Mutating an antibody Fv against a Rieske 2Fe-2S domain

A protein surface built largely from strands and loops poses a mixed chemical problem. Its backbone needs hydrogen-bond partners in the right geometry, its nonpolar side chains need cover, and its many charges are costly to take out of water. The target here is such a surface, on a Rieske 2Fe-2S domain-containing protein from a Gammaproteobacteria bacterium. The structures and all effects on binding come from prediction, so they are presumably sensible guesses, but nothing has been measured.

Target sequence: MPEIRVSQLLKEGESIALKEDDQHILLCRIGGKYHAVSNICSHARVLLSKGRLRGTTITCPLHGARFDVTSGKCLGGPAFQDIASYSVSNEDNEIIIATDG

Starting Fv: VH: QVQLVQSGAEVKETGESLNISCKVSGNTSTNFYISWVRQMPGNGLEWMGRIYYFELNTNYRPSFQGHVTISADKSTSTAYLQWRSLKASDTAMYYCAREPVLIVRKKKKPKLQVIWGQGTMVTVSS VL: EIVMTQSPLTLPVTPGAPASISCRSSQSLELSEGNTALDWYLQKPGQSPQLLIYLVSNRASGVPDRFSGSGSGTDFTLKISRVEAEDVGVYYCMQRGDLYDFGQGTRLEIK

The predicted pose of the binder on its target:
Amino acid sequence: MPEIRVSQLLKEGESIALKEDDQHILLCRIGGKYHAVSNICSHARVLLSKGRLRGTTITCPLHGARFDVTSGKCLGGPAFQDIASYSVSNEDNEIIIATDG
Amino acid sequence: QVQLVQSGAEVKETGESLNISCKVSGNTSTNFYISWVRQMPGNGLEWMGRIYYFELNTNYRPSFQGHVTISADKSTSTAYLQWRSLKASDTAMYYCAREPVLIVRKKKKPKLQVIWGQGTMVTVSS
Amino acid sequence: EIVMTQSPLTLPVTPGAPASISCRSSQSLELSEGNTALDWYLQKPGQSPQLLIYLVSNRASGVPDRFSGSGSGTDFTLKISRVEAEDVGVYYCMQRGDLYDFGQGTRLEIK
Repeated sequence: MPEIRVSQLLKEGESIALKEDDQHILLCRIGGKYHAVSNICSHARVLLSKGRLRGTTITCPLHGARFDVTSGKCLGGPAFQDIASYSVSNEDNEIIIATDG
Repeated sequence: QVQLVQSGAEVKETGESLNISCKVSGNTSTNFYISWVRQMPGNGLEWMGRIYYFELNTNYRPSFQGHVTISADKSTSTAYLQWRSLKASDTAMYYCAREPVLIVRKKKKPKLQVIWGQGTMVTVSS
Repeated sequence: EIVMTQSPLTLPVTPGAPASISCRSSQSLELSEGNTALDWYLQKPGQSPQLLIYLVSNRASGVPDRFSGSGSGTDFTLKISRVEAEDVGVYYCMQRGDLYDFGQGTRLEIK
């Protein structure tokens, strides 16, 4: 079961796009907590990190689909499927993302 | 093994442009920053800025913003530090450093490794 | 910008003796979940810098366990349990947030 360890810490409201093999992950810090979701829009296969993150909502740059980055929940636009959400934990100041594998 | 090889020493005059390079070889991921660090003669280390190799976005120390440009070319796996117009105060050793953003765990806790280039000495005379 | 202040600036050490280097930041380096990005580097004479410790207390790859880091908030310490001749050089702490800020350096010398 692969773990992704992230040594880059984020400020409140920041995000960073990560790519591991074919898996695209968006790591965000919102409300003092880290959240990790798929960085692939469920409507169109584009990177969400290229869009706009405002509060907890990321807006896909292509057609405006919206997702809640804290849960992966689809909020509207042309998308109607959620995006994957991953568990995030801390160890020794590192951020650990548990992926599906 | 990841290696950073920088371009050779430069002797320039004030007002000239300069582009120094940092070639990344042996890399298996795009999730890393390339930072540029200045060390003026007899002085400590000064971070200038970085580029996130995956998305090519940059972040600069404010005192260098507008004076230098950091960029990268993925097709040649090379990062660049560029001056449009050199000043005598640009005389220094310049290092590039590759710092991974992520490490994939396999069997045991992986340890971070930051790889540095050998440095590029830039001498600017008036 | 965060000012990173190291002490001492020069540290003469007898071989085999312990060494301790202090690093103080002008503001807390803790993020809201307590995570802190404070690293330690060594620059040996004539060489490029090398990472020793990252995120306060994690040893980088290839770094001997005689090196350890600790601290929180604004106060951080690098310890070498038994100094060896190969440890000579300048030690830098560095915070890495939006900007990276190095301390002024501590020169470790064998006496």

Numbering runs sequentially along each chain. Antibody residues are labelled VH or VL, and unlabelled residues belong to the target. In the starting model, CDR-H3 pairs its backbone with Glu3, Arg5 and Ser7, CDR-H2 lies against Ile16, Ala17 and Lys19, and VL reaches Leu9 and the region around Asn93. Each step mutates the incumbent, the best design so far, and is compared with it.

Step 1 makes VH Arg50→Ser/Phe54→Gly, and the modelled interaction gets weaker. VH Arg50 only grazes Gln8, whereas the VH Phe54 ring rests against Ala17 and Lys19. Neither replacement keeps a lasting contact. Loss of the ring's nonpolar cover is the likelier cause, though the mutations are not separated. The starting design remains the incumbent.

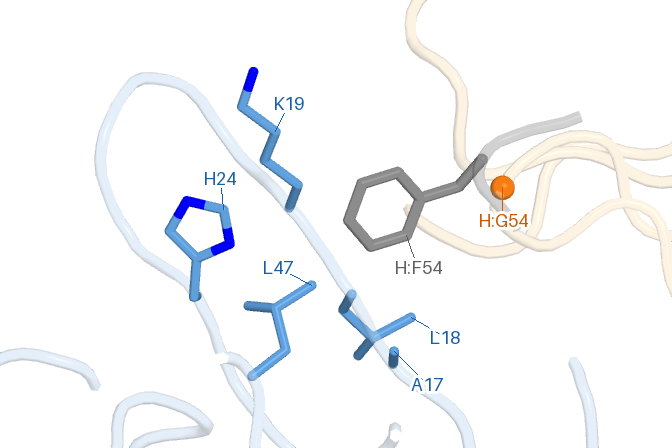
VH Phe54→Gly near Ala17, Leu18 and Lys19, with the old side chain in gray, the new residue in orange and the target's residues in blue. Each close-up shows one of several predicted models, with close polar atoms joined by dashes; only those that persist from model to model count as bonds in the text.

Step 2, VH Tyr52→Gln with VL Ala37→Ile/Tyr100→Phe, gives a much weaker modelled interaction. No reliable pose emerges, so only the old contacts can be read. VH Tyr52 covers Ile16 and hydrogen-bonds to the Ala17 backbone, a double role that glutamine may struggle to fill. VL Ala37 sits against Leu9, where isoleucine could be crowded, and VL Tyr100 brushes Gln8. The set is dropped.

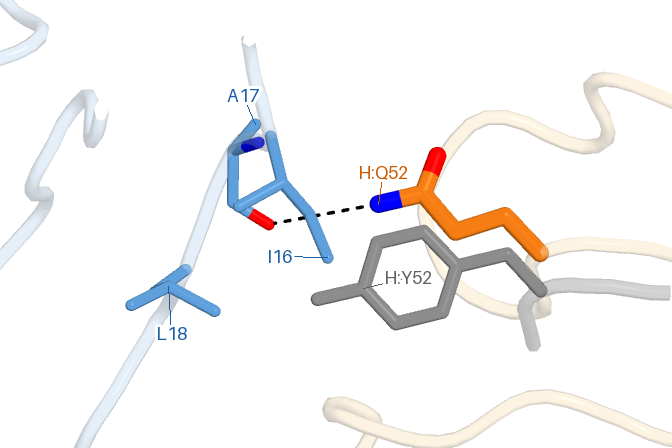
VH Tyr52→Gln beside Ile16, Ala17 and Leu18.

Step 3 introduces VH Val104→Tyr/Arg105→Tyr and VL Leu31→Asp, and the modelled interaction strengthens. VH Tyr104 keeps valine's contact with Glu20 and extends to Pro2. VH Tyr105 retains the backbone pairing with Glu3, giving up arginine's salt bridge there but also removing a positive charge from beside Arg5. VL Asp31 leaves Leu9 for a salt bridge with Arg29 and a hydrogen bond to Tyr34. Any of these could contribute, and all three mutations enter the new incumbent.

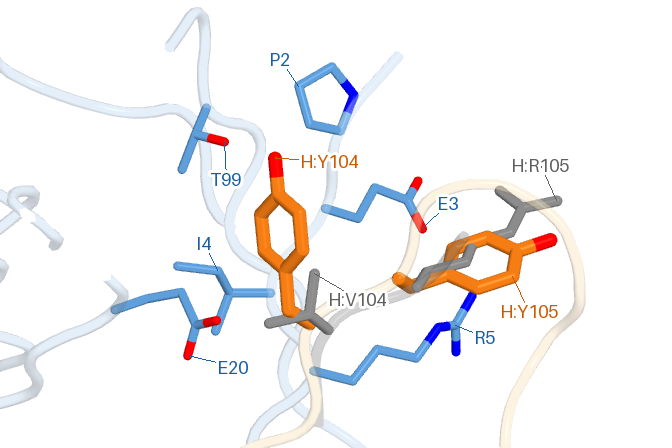
VH Val104→Tyr/Arg105→Tyr with Pro2, Glu3, Ile4, Arg5 and Glu20.

With VH Glu99→Gln/Val101→Ala in step 4, the modelled interaction becomes stronger. VH Glu99 has no persistent partner, while the neutral amide of VH Gln99, which can donate as well as accept, hydrogen-bonds to Gln8. VH Ala101 loses valine's contact with Ile16 but preserves the backbone bond to Ser7. Shedding an unpaired charge may help, as may reducing bulk along the paired strand. Both mutations are carried forward.

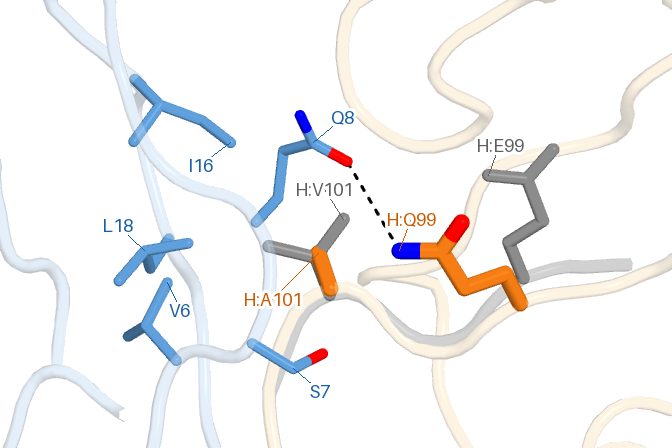
VH Glu99→Gln/Val101→Ala near Ser7, Gln8 and Ile16.

Step 5 tries VH Leu102→Arg/Tyr104→Asn, which weakens the modelled interaction sharply. VH Leu102 lies against Ile4 and Leu18. Arginine keeps these neighbours and adds Val6, a hydrogen bond to the Lys19 backbone and a salt bridge with Glu20. VH Asn104 hydrogen-bonds to Glu20 but abandons the tyrosine's contacts with Pro2 and Ile4, and VH Tyr105 loses its backbone pairing with Glu3. The new polar bonds apparently cannot pay for lost cover and a disturbed strand, and the incumbent stays.

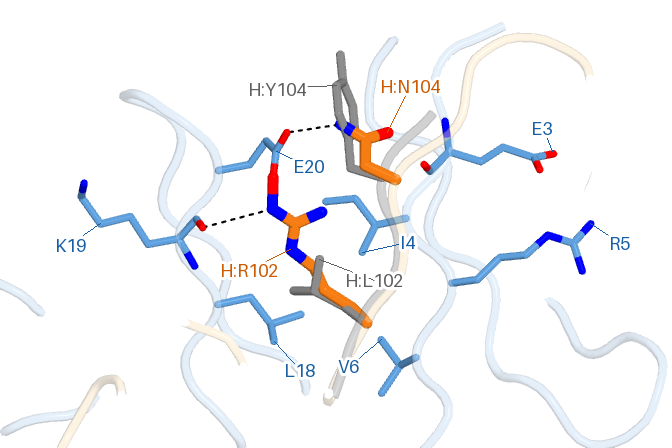
VH Leu102→Arg/Tyr104→Asn among Ile4, Val6, Leu18, Lys19 and Glu20.

In step 6, VH Ile103→Lys with VL Leu55→Ile leaves the modelled interaction weaker. VH Lys103 keeps the backbone bond to Arg5 and adds a salt bridge with Glu94. VL Ile55 still touches Asn93 and Glu94, but lacks leucine's contact with Ser7 and its backbone bond to Asn93, and VL Asn58 lets go of the Asp92 backbone. Branching closer to the main chain may seat this loop less well. Neither mutation is kept.

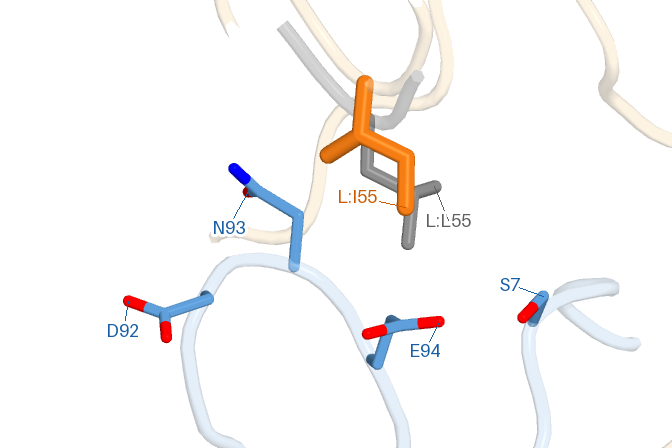
VL Leu55→Ile with Ser7, Asp92, Asn93 and Glu94.

Step 7 pairs VH Phe54→Ile with the reversion VL Asp31→Leu, and the modelled interaction falls off steeply. VH Ile54 touches Ala17 and Leu18 but misses Lys19, whose long aliphatic stem suits a flat ring. VL Leu31 returns to Leu9 at the cost of the Tyr34 hydrogen bond, and nearby VL Glu33 loses its bond to Asn90. Either change could be responsible, and the incumbent stands.

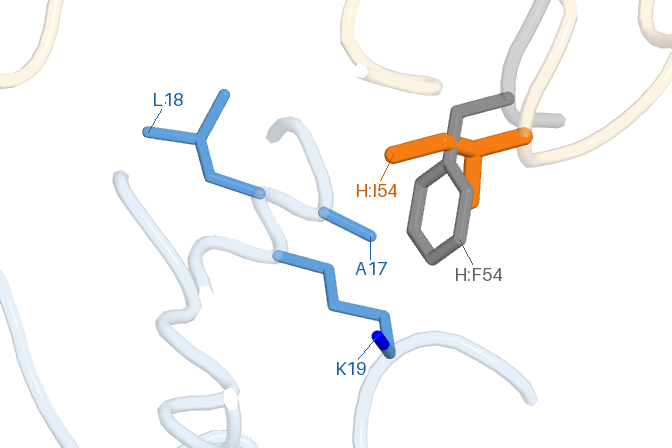
VH Phe54→Ile beside Ala17, Leu18 and Lys19.

Step 8 is VL Ala37→Leu/Gly97→Ser, and the result is a far weaker modelled interaction. VL Leu37 reaches Gln8 as well as Leu9, while VL Ser97 loses the backbone hydrogen bond that glycine makes to Gln8. The bond from VH Gln99 to Gln8 disappears too. This suggests that the space around Gln8 has little room for added bulk, so the larger residues are discarded.

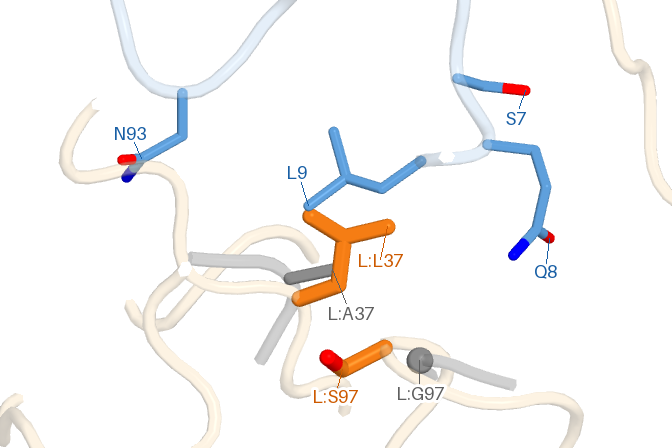
VL Ala37→Leu/Gly97→Ser around Ser7, Gln8 and Leu9.

Step 9 changes only VL Asn58→Asp, and the modelled interaction weakens greatly. The asparagine hydrogen-bonds to the Asp92 backbone, whereas aspartate hardly reaches that residue. Although similar in shape, aspartate has no side-chain donor and brings a negative charge toward Glu91, Asp92 and Glu94, so repulsion is a plausible explanation. Distant contacts of VH Tyr104 with Pro2 and VH Tyr105 with Glu3 also suffer. Asparagine is retained.

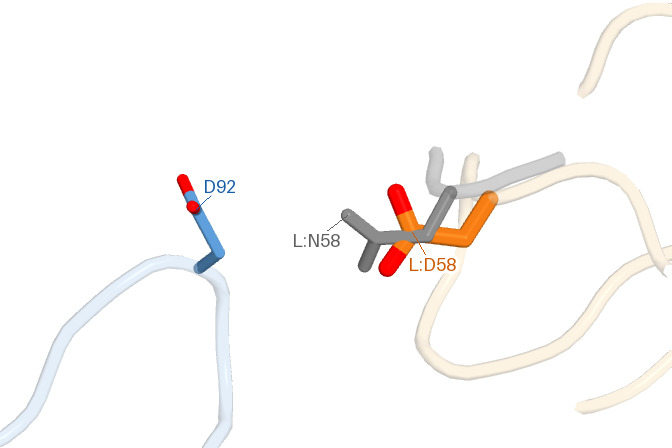
VL Asn58→Asp next to Asp92.

Step 10 combines VH Tyr52→Val/Gln99→Asp/Tyr105→Val, making the modelled interaction much weaker. VH Val52 holds neither Ile16 nor the Ala17 backbone, and neighbouring VH Phe54 comes away from Ala17 and Lys19. VH Asp99 loses the bond to Gln8. VH Val105 merely skims Glu3 and Ile4, where tyrosine pairs with the Glu3 backbone and both covers and hydrogen-bonds to Glu3 and Arg5. The losses are too widespread to assign to one mutation, and none is adopted.

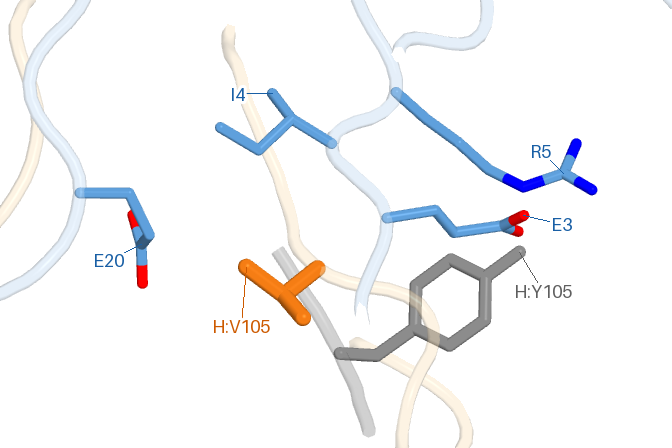
VH Tyr105→Val near Glu3, Ile4 and Arg5.

For step 11, VH Phe54→Leu with VL Asn58→Asp/Asp98→Asn, the modelled interaction is far weaker. The complex cannot be placed with any certainty. The mutations remove the ring over Ala17 and Lys19, the donor to the Asp92 backbone and the charge that pairs VL Asp98 with Lys11. Since VL Asn58→Asp is damaging alone, little can be concluded about the other two. The incumbent is unchanged.

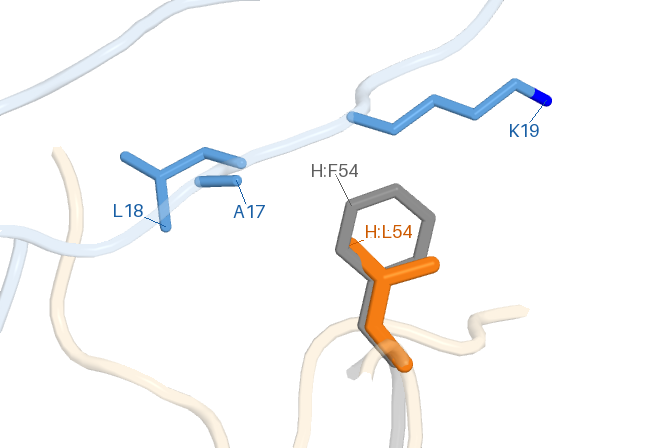
VH Phe54→Leu laid onto the incumbent's pose, beside Ala17, Leu18 and Lys19.

Step 12 makes VL Asn35→His, and the modelled interaction weakens. Histidine keeps asparagine's contacts with Leu9, Asn90 and Asn93, including the hydrogen bond to Asn90, and also touches Tyr34. Meanwhile VL Asp31 loses its bond to Tyr34, and VH Lys109 trades Glu94 for Asp92. The ring may crowd its neighbours, but the contacts do not clearly explain the decline. The mutation is set aside.

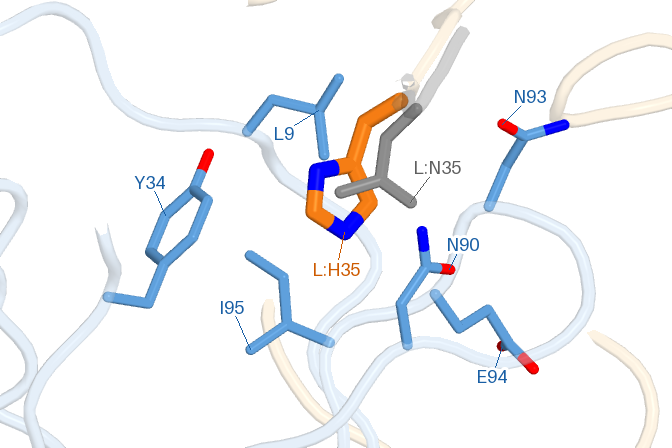
VL Asn35→His among Leu9, Tyr34, Asn90 and Asn93.

Step 13, VH Glu55→Asn/Leu102→Lys with VL Ser32→Asp, brings a large drop in the modelled interaction. There is no trustworthy arrangement to inspect. In the incumbent, VH Glu55 bonds to the Ala17 backbone, and VL Ser32 bonds to Arg29 and the Gly32 backbone. Lysine at VH 102 would put a charge against Ile4 and Leu18, which may be costly, though it is only one of the suspects. The incumbent holds.

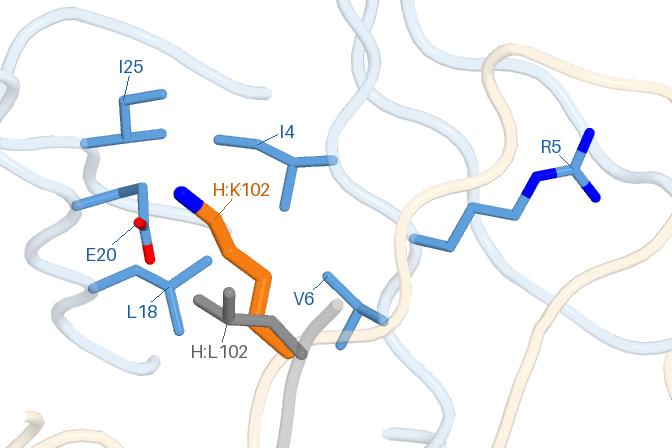
VH Leu102→Lys laid onto the incumbent's pose, near Ile4, Val6, Leu18 and Glu20.

Step 14 applies VH Leu102→Glu/Ile103→Glu and VL Arg96→Thr, and the modelled interaction gets much weaker. Again the model settles on no dependable pose. Adjacent carboxylates replace nonpolar side chains at the position facing Ile4 and Leu18 and the one paired with Arg5. Threonine is probably too short to copy the bond from VL Arg96 to the Ser7 backbone. These mutations go no further.

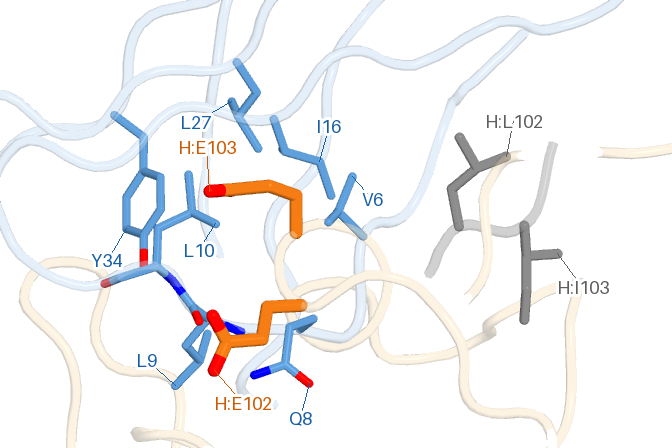
VH Leu102→Glu/Ile103→Glu laid onto the incumbent's pose, with Val6, Gln8, Leu9 and Ile16.

In step 15, VH Leu102→Ala alone makes the modelled interaction stronger. Alanine gives up Ile4, keeps Leu18 and picks up Val6. Elsewhere, VH Pro110 gains a backbone bond to Arg5, VH Lys109 a salt bridge with Glu91, and VH Asn31 a contact with Leu18, although VH Glu55 and VH Tyr105 lose hydrogen bonds. A small nonpolar residue seems to let the loop settle better, which also fits the poor showing of the sets with arginine, lysine or glutamate here. This design becomes the incumbent.

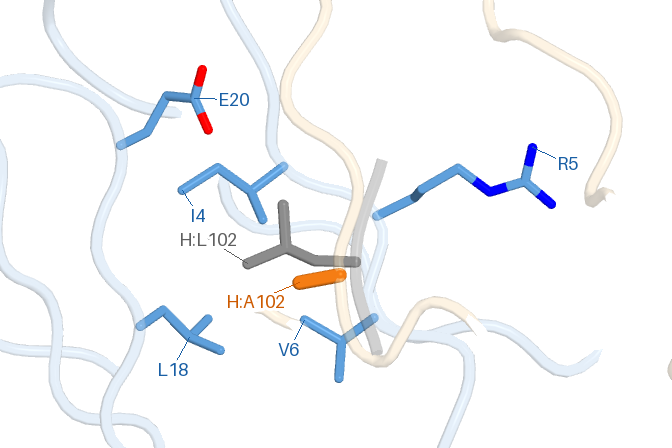
VH Leu102→Ala with Ile4, Val6 and Leu18.

Step 16 tests VH Tyr104→Arg/Tyr105→Arg with VL Asn35→Leu, and the modelled interaction is essentially unchanged. VH Arg104 exchanges cover of Pro2 and Ile4 for a salt bridge with Glu20 and a hydrogen bond to Gln23. VH Arg105 keeps the backbone pairing and forms a salt bridge with Glu3, but sits close to Arg5. VL Leu35 stays against Leu9 and Asn90 without the hydrogen bond. Gains and losses appear to cancel, and the incumbent is kept.

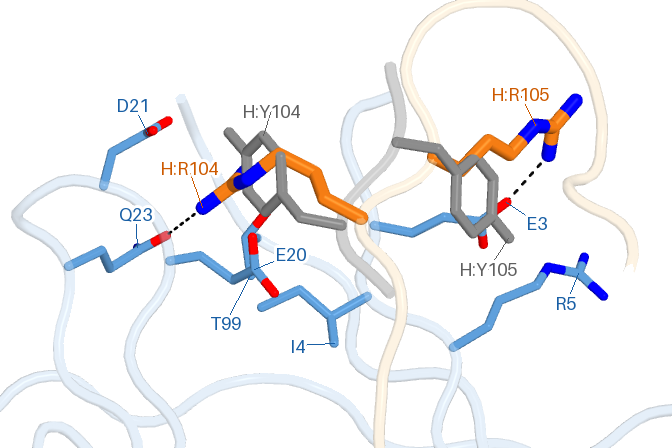
VH Tyr104→Arg/Tyr105→Arg near Glu3, Arg5, Glu20 and Gln23.

After VH Gln99→Ser in step 17, the modelled interaction stays about level. Serine loses the hydrogen bond to Gln8, while VH Glu55 regains its bond to the Ala17 backbone. The glutamine's bond therefore looks dispensable, and any benefit at this position in step 4 may have come from removing the charge. The incumbent keeps glutamine.

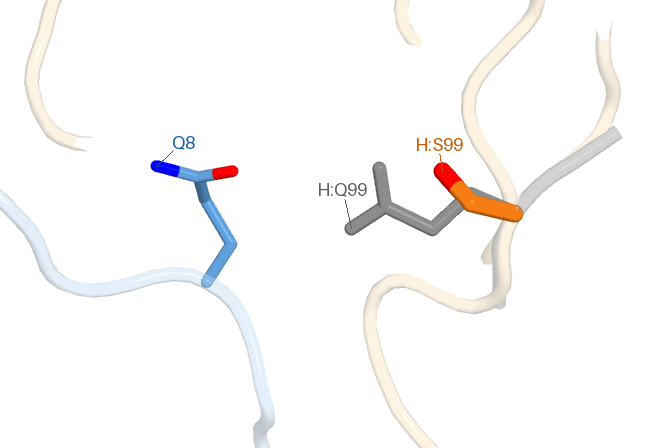
VH Gln99→Ser beside Gln8.

The best design overall is that of step 15, carrying VH Glu99→Gln/Val101→Ala/Leu102→Ala/Val104→Tyr/Arg105→Tyr and VL Leu31→Asp. Its interface is confidently predicted, and its modelled interaction is far stronger than that of the starting Fv.

Final Fv: VH: QVQLVQSGAEVKETGESLNISCKVSGNTSTNFYISWVRQMPGNGLEWMGRIYYFELNTNYRPSFQGHVTISADKSTSTAYLQWRSLKASDTAMYYCARQPAAIYYKKKKPKLQVIWGQGTMVTVSS VL: EIVMTQSPLTLPVTPGAPASISCRSSQSLEDSEGNTALDWYLQKPGQSPQLLIYLVSNRASGVPDRFSGSGSGTDFTLKISRVEAEDVGVYYCMQRGDLYDFGQGTRLEIK

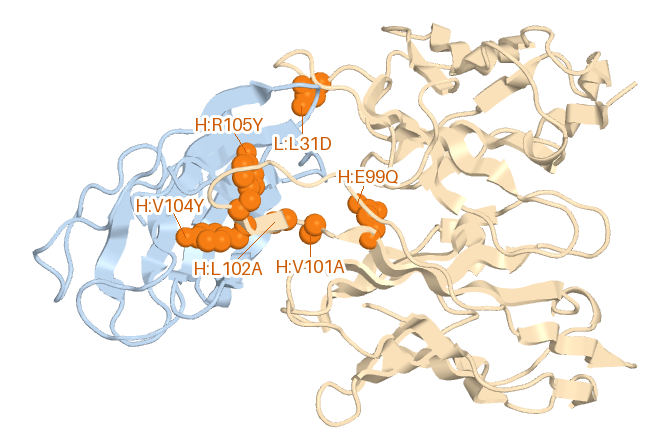
The final complex, with the target in pale blue, the Fv in pale orange and the side chains that differ from the start as orange spheres.

The predictions favor a binder whose CDR-H3 pairs its backbone with Ser7, Arg5 and Glu3 through VH 101, 103 and 105. Small nonpolar residues suit VH 101 and 102, with the clearest evidence for alanine at VH 102, facing Val6 and Leu18. VH 104 and 105 accommodate long side chains, either tyrosine or arginine, and VH 99 does well with a neutral polar one. The favored designs also keep the rings of VH Tyr52 and VH Phe54 over Ile16, Ala17 and Lys19, though these were only changed alongside other mutations.

Around the edges, the predictions favor complementary polar groups: VH Lys109 toward Glu91, Asp92 and Glu94, VL Asp98 toward Lys11, and VL Asp31 toward Tyr34. They prefer leucine at VL 55 and compact residues at VL 37 and 97, close to Leu9 and Gln8. They argue most directly against aspartate at VL 58 and histidine at VL 35, and more tentatively against a charge at VH 102 or short replacements for the tyrosines. Extra contacts are not enough to improve predicted binding, especially when they come at the expense of the backbone pairing.